A helical minibinder against a Chlamydiota restriction enzyme domain protein

The starting design is a 78-residue minibinder that lays its fourth helix across a helix and several neighbouring strands of its target, the Type I restriction enzyme R protein N-terminal domain-containing protein of a Chlamydiota bacterium. All structures and binding outcomes described here are computed, and none has been measured.

Target sequence: MGHMEYQRLLSLPEERVRHHLMGRLINELDFPANLLVKERAIHQLPHFTTDELQLNIPKDRRIDLLAYTWQDGLLKPLVLFEVKHHKPDHKAFSQILGYNHWIKSPFIAFVSDWHEGLFAYNKGRLESLGSLKSYKELCCFLNP

Starting design: SRELREARAYARRMQAQARRHPLTEAERRAIALRMGRRLGVSDELAEALERVAEQASGPDGAGPDFVHNLLVLVVFFQ

Binder residues Leu73, Phe76 and Phe77 cover a largely hydrophobic surface around target Phe93, Phe110 and Phe119. Earlier in the same helix, Asp65, His68 and Asn69 meet the target segment from Gly124 to Leu126, while Leu49 in helix 3 rests against target His90. Each trial changes the binder and is compared with the reference, the best design up to that point.

Trial 1 combines p.Ala56Val and p.Leu73Tyr. Ala56 in helix 3 grazes target Ser94, whereas Leu73 sits among target Phe93, Leu97, Phe110, Phe119 and Leu126. The variant ranks far lower and cannot be placed reliably on the target. Tyrosine's rigid ring and hydroxyl may fit this nonpolar hollow poorly, although the valine could also contribute.

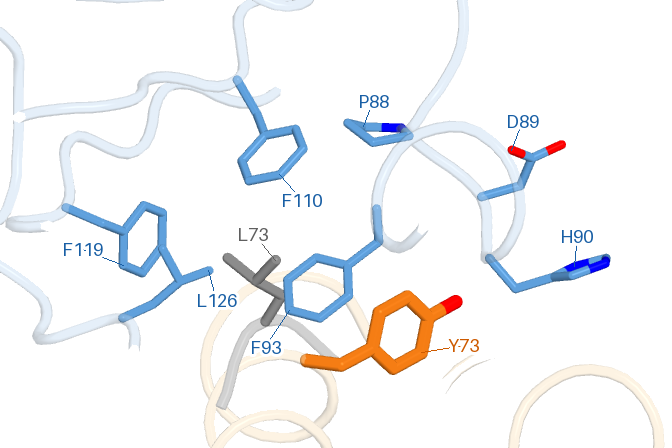
The p.Leu73Tyr change near target Phe93, Phe110 and Phe119, with the old side chain gray, the new one orange and target residues blue. Throughout, dashed lines are the polar contacts of just the one model drawn; the text follows the consensus of the predictions, so the two can differ.

Trial 2 introduces p.Asn69Trp and p.Leu70Gln. Asn69 hydrogen-bonds to the backbone of target Gly124 and Leu126, and Leu70 lies against target Phe93 and Leu97. Predicted binding is much worse, with no dependable arrangement of the complex. Tryptophan probably cannot reproduce the small amide's bonds, and glutamine brings polarity to a hydrophobic contact.

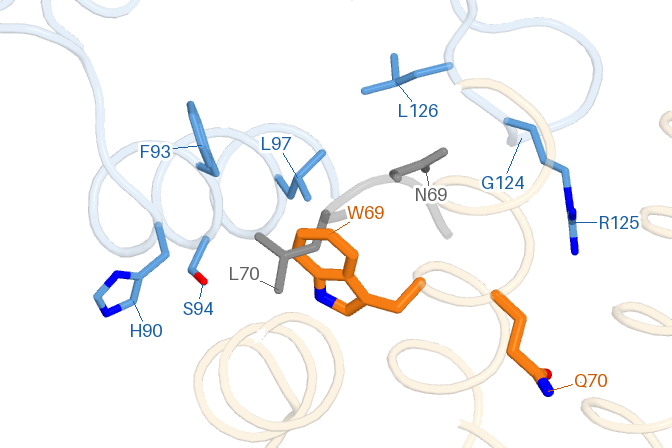
The p.Asn69Trp and p.Leu70Gln changes, overlaid on the reference pose near target Phe93, Leu97 and Leu126.

In trial 3, p.Arg8Pro alters a helix 1 residue that skims target Arg125, and p.Phe77Leu replaces a ring contacting target Pro88, Phe93, Phe110, His115, Glu116 and Phe119. The ranking is essentially unchanged, so neither is kept. Pro8 has no lasting contact, while Leu77 retains the target phenylalanines and binder Gln78 picks up target Lys87 and Pro88. A smaller hydrophobe seems sufficient here, perhaps with its neighbour's help.

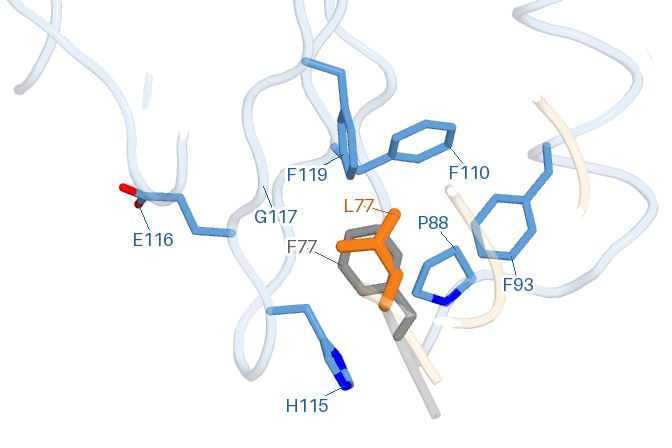
The p.Phe77Leu change among target Phe93, Phe110 and Phe119.

Trial 4 pairs p.Asp65Gln, at the salt bridge to target Arg125, with p.Leu73Glu, in the middle of the hydrophobic surface. The pair is expected to hurt greatly, and no trustworthy pose emerges. Neutral glutamine cannot form the salt bridge, and burying a carboxylate among the target's phenylalanines is likely to be costly.

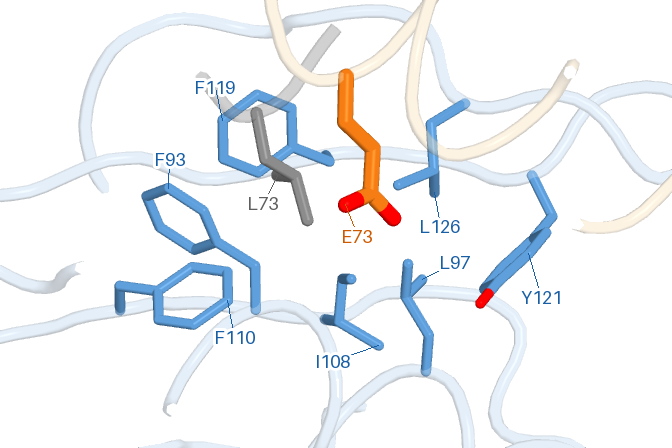
The p.Leu73Glu change, overlaid on the reference pose near target Phe93, Phe110 and Leu126.

Trial 5 tests p.Leu49Tyr and p.His68Tyr, at residues touching target His90 and Arg125 respectively. The design ranks about level with the reference, which stays. Each tyrosine keeps its predecessor's partner, while binder Leu70 loses target Leu97. Both sites apparently have room for a larger side chain.

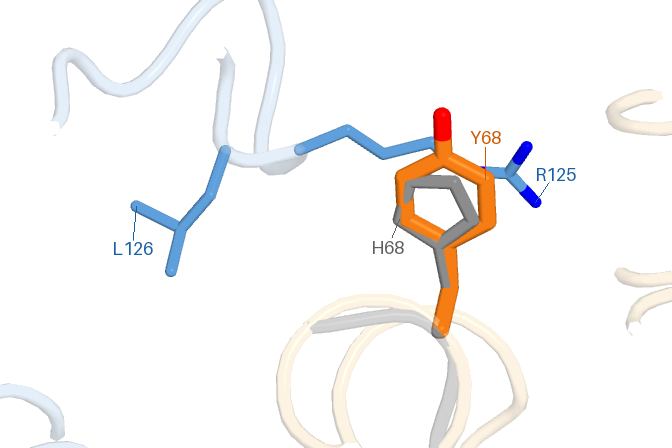
The p.His68Tyr change beside target Arg125 and Leu126.

In trial 6, p.Ala56His enlarges the residue near target Ser94, and p.Val74Phe enlarges one resting on target Phe93. Predicted binding hardly moves, and the changes are set aside. His56 still only brushes Ser94 and Phe74 still meets Phe93, suggesting that the extra bulk finds little more surface to cover.

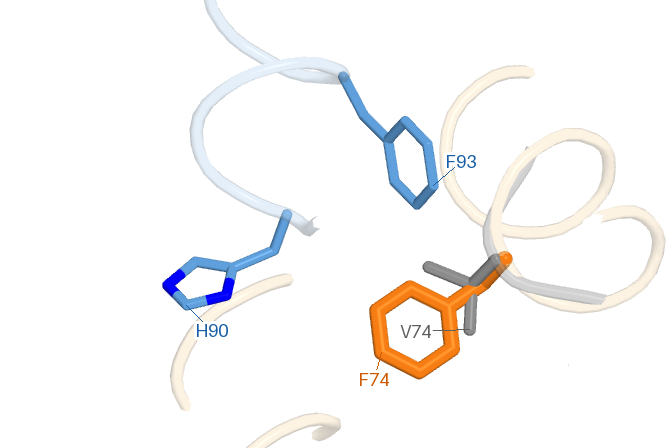
The p.Val74Phe change beside target His90 and Phe93.

Trial 7 makes p.Val52Ala, where helix 3 lightly touches target His90 and Ser94, and p.Leu73Met, in the hydrophobic hollow. The modelled interface holds steady, leaving the reference in place. Ala52 has no persistent partner, but Met73 keeps all of leucine's, plausibly because a flexible nonpolar chain can adapt to the same space.

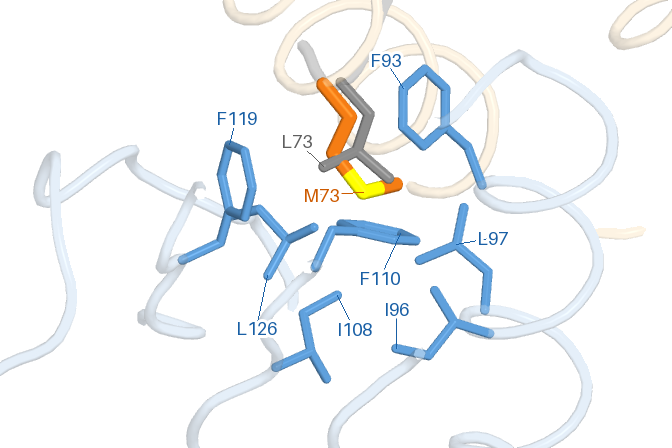
The p.Leu73Met change among target Phe93, Leu97, Phe110 and Phe119.

Trial 8 brings together p.Asn69Trp and p.Phe77Leu, replacing the amide bonded to the target backbone and the ring on the target's aromatic cluster. It ranks far lower, and the binder's position becomes uncertain. Since Leu77 is tolerated in trial 3, suspicion falls mainly on Trp69.

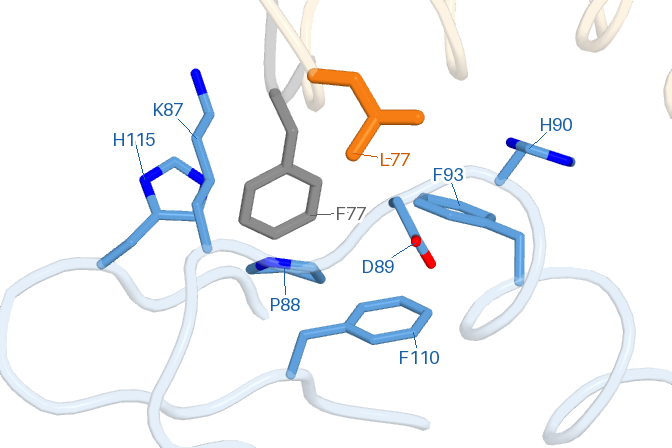
The p.Phe77Leu change near target Pro88, Phe93 and Phe110.

Trial 9 combines p.Ala11Gln, at a helix 1 position without stable target contact, and p.His68Trp, at the ring lying against target Arg125. This design is predicted to bind much better and becomes the reference, carrying both changes forward. Gln11 remains without a partner, and Trp68 lies against Arg125. The broad indole may offer a better cation–π surface, though tyrosine brought no evident gain in trial 5 and an indirect effect of Gln11 cannot be excluded.

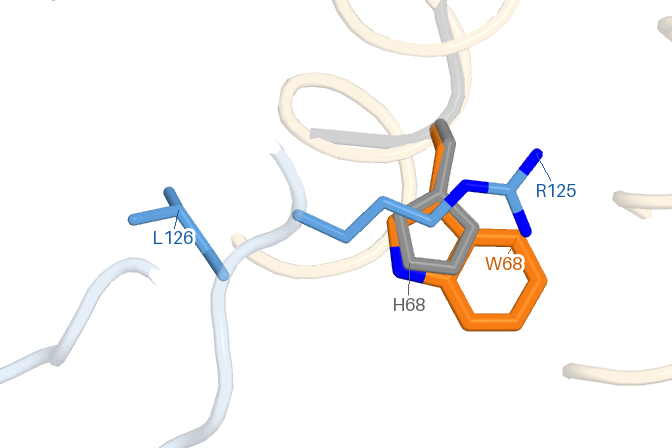
The p.His68Trp change beside target Arg125 and Leu126.

Trial 10 introduces p.Phe66Ile and p.Phe76Trp. In the reference, Phe66 contacts target Ser94 and Leu97, and Phe76 covers target Gly117, Phe119, Ser128 and Gly130. The modelled interface deteriorates. Trp76 keeps those partners and adds a hydrogen bond to the backbone of target Glu116, but Ile66 scarcely reaches Leu97. The lost packing may outweigh the added bond.

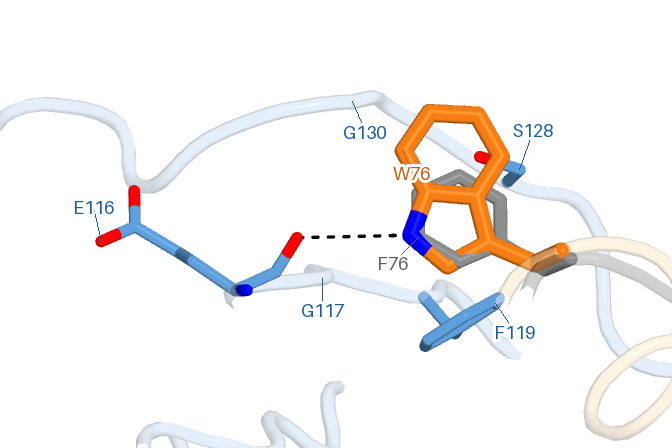
The p.Phe76Trp change near target Glu116, Gly117 and Phe119.

In trial 11, p.Trp68Asn replaces the indole on target Arg125, and p.Gln78Arg alters the terminal residue that grazes target Lys87. The variant ranks far below the reference. Asn68 hydrogen-bonds to Arg125, and Arg78 bonds through its backbone to Lys87. Reduced packing at position 68 or a positive charge near the lysine might be responsible, but the trial does not separate them.

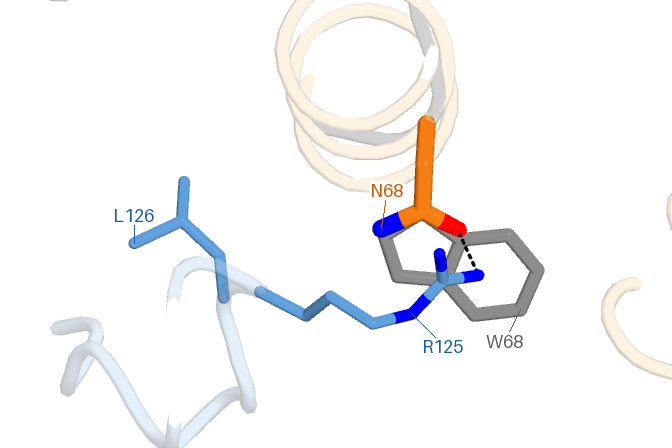
The p.Trp68Asn change beside target Arg125 and Leu126.

Trial 12 applies p.Asp65Thr and p.Asn69Glu to the salt bridge with target Arg125 and the bonds to the target backbone at Gly124 and Leu126. Binding is predicted to be far worse, and the model settles on no reliable placement. Threonine lacks the charge, and glutamate is longer than asparagine and lacks its side-chain hydrogen-bond donor, so both polar attachments are probably compromised.

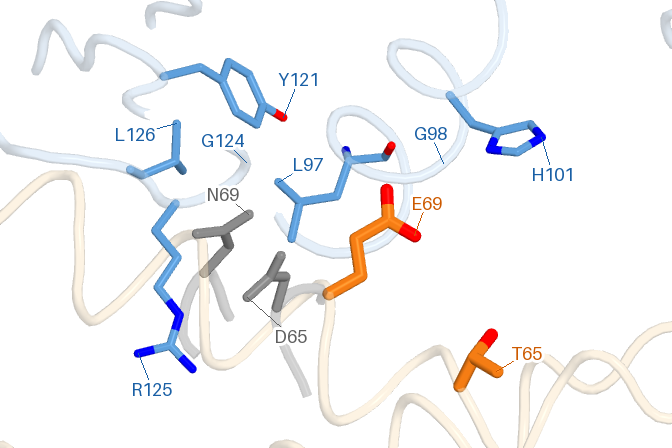
The p.Asn69Glu and p.Asp65Thr changes, overlaid on the reference pose near target Gly124, Arg125 and Leu126.

Trial 13 combines p.Trp68His, restoring the original residue beside target Arg125, with p.Phe76Trp, over target Gly117 and Phe119. Together they are expected to hurt considerably. His68 still touches Arg125 and Trp76 hydrogen-bonds to target Ser128, while binder Phe77 loses target Glu116. With Gln11 still present, the drop is consistent with tryptophan serving better than histidine at position 68, although Trp76 may share the cost.

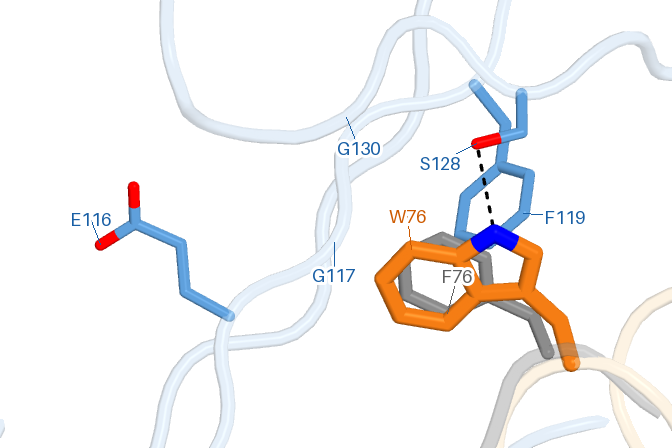
The p.Phe76Trp change near target Gly117, Phe119 and Ser128.

Trial 14 pairs p.Arg38Ile with p.Trp68Asn. Arg38 in helix 2 holds its positive charge close to target Arg125, on which Trp68 rests. The design ranks far higher and becomes the reference with both changes. Ile38 makes no regular target contact, while Asn68 lies against Arg125 and hydrogen-bonds both to it and to the backbone of target Leu126.

The binder also shifts. In helix 3, Leu45 and Ala48 reach target His90 and Val52 moves from His90 to target Phe93, while binder Phe66 and Asn69 leave target Leu97. Because Asn68 also appears in the poorly ranked trial 11, its value seems to depend on context. Relieving the repulsion between arginines may allow a pose in which the short amide fits well.

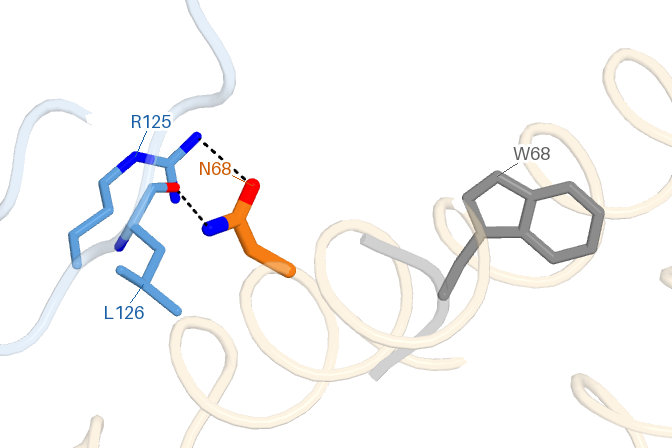
The p.Trp68Asn change beside target Arg125 and Leu126, with the earlier binder overlaid on the variant's pose.

Trial 15 makes p.Phe76Thr and p.Phe77Ala. Phe76 now contacts target Phe93, Phe110, His115, Gly117 and Phe119, and Phe77 contacts target Asp89, His90 and Phe93. The variant is predicted to bind worse. Thr76 retains only Phe93, and Ala77 just reaches target Lys87. Binder Leu49 and Val52 gain contact with His90, but this apparently cannot replace the hydrophobic coverage of the rings.

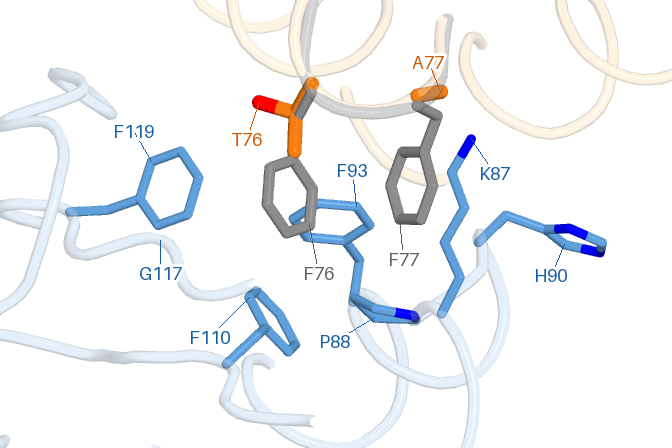
The p.Phe76Thr and p.Phe77Ala changes near target Lys87, Phe93 and Phe119.

Trial 16 alters helix 3 through p.Leu45Asn and p.Gln55Asn. Leu45 rests on target His90, while Gln55 hydrogen-bonds to the side chain and backbone of target Ser94 and touches target Leu97. The result ranks lower. Neither asparagine holds a target contact, and binder Ala56 loses target Leu97 and Leu126. Asparagine is probably too short at position 55 and may be too polar at position 45.

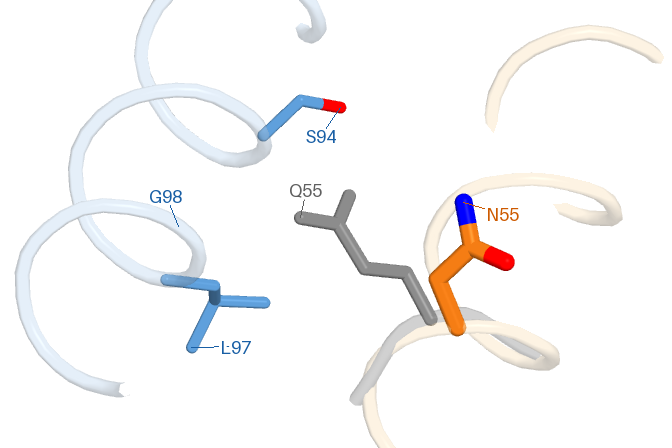
The p.Gln55Asn change beside target Ser94, Leu97 and Gly98.

In trial 17, p.Leu45Glu changes the contact with target His90, and p.Asn69Tyr replaces the amide bonded to target Gly124 and Leu126. The modelled interface deteriorates sharply, leaving no credible pose. Glu45 may contribute, but every variant lacking Asn69 behaves this way, which suggests that the target backbone requires this amide's particular geometry.

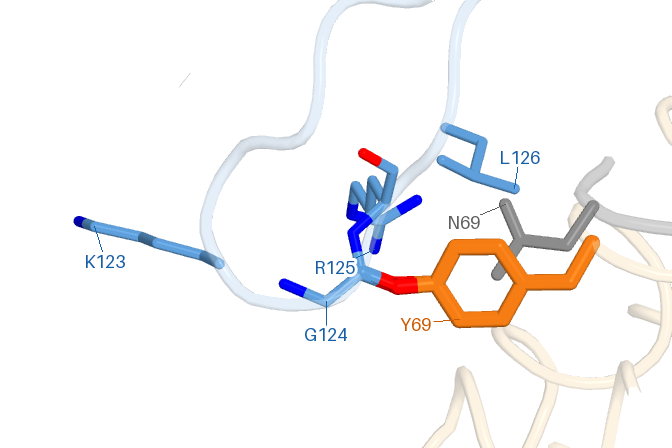
The p.Asn69Tyr change near target Gly124, Arg125 and Leu126.

Trial 18 tests p.Asp65Glu, at the salt bridge to target Arg125, and p.Val72Met, at a residue seated on target Phe119 and Leu126. Predicted binding falls steeply. Glu65 touches target Gly124 and Arg125 without forming the bridge, Met72 makes only glancing contacts, and binder Gln55 and Ala56 lose target Leu97. The longer side chains may displace the binder even though charge and hydrophobicity are conserved.

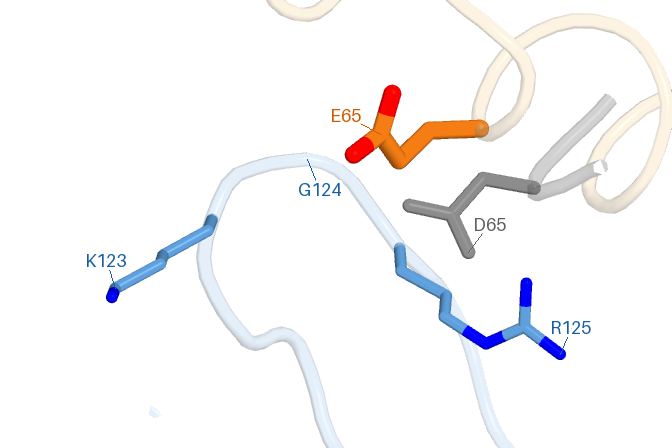
The p.Asp65Glu change near target Lys123, Gly124 and Arg125.

Trial 19 combines p.Leu49Ile and p.Ala56Met. Leu49 brushes target His90, while Ala56 fits against target Leu97 and Leu126 and bonds through its backbone to target Tyr121. The variant ranks much lower. Ile49 loses its light contact and binder Phe76 loses target Gly117, yet Met56 keeps alanine's interactions and adds packing against Tyr121. Crowding is possible, but the contacts do not explain so large a drop.

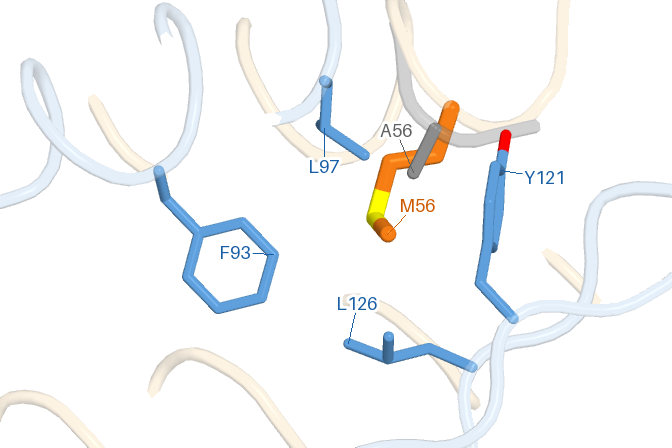
The p.Ala56Met change among target Leu97, Tyr121 and Leu126.

The best design overall is that of trial 14, which differs from the start by p.Ala11Gln, p.Arg38Ile and p.His68Asn. It ranks far above the starting design, and its interface is predicted with confidence.

Final design: SRELREARAYQRRMQAQARRHPLTEAERRAIALRMGRILGVSDELAEALERVAEQASGPDGAGPDFVNNLLVLVVFFQ

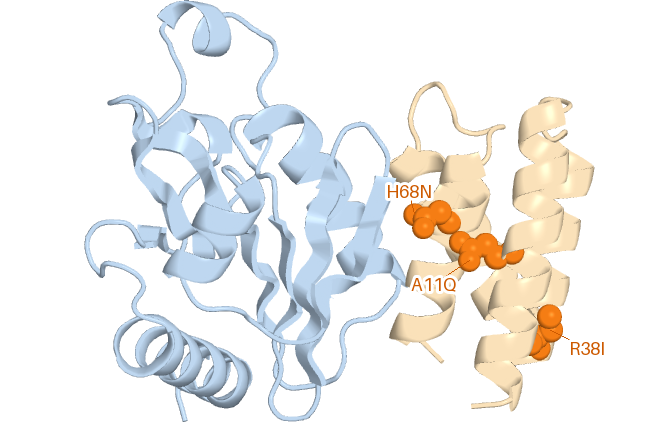
The final complex, with the target pale blue, the binder pale orange and side chains that differ from the start as orange spheres.

Against this target, the predictions favor precise polar contacts beside a broad hydrophobic patch. The target segment from Gly124 to Leu126 is best met by short binder side chains: Asp65 for the salt bridge, Asn69 for the backbone hydrogen bonds, and Asn68 when accompanied by the uncharged Ile38. With Arg38 present, the best design carries tryptophan at position 68. The surface around target Phe93, Phe110 and Phe119 suits binder Val72, Leu73, Phe76 and Phe77, with methionine at 73 and leucine at 77 tolerated in the original pose. Helix 3 completes the interface with nonpolar Leu45, Ala48 and Val52, a Gln55 long enough to reach target Ser94, and a small Ala56.

Because the changes come in pairs, these individual preferences remain inferences. The predictions argue against replacing binder Asn69, placing charged or bulky polar groups at 73, shrinking 76 and 77 together, lengthening the closely fitted residues at 56, 65 and 72 in the final pose, and leaving a positive charge next to target Arg125.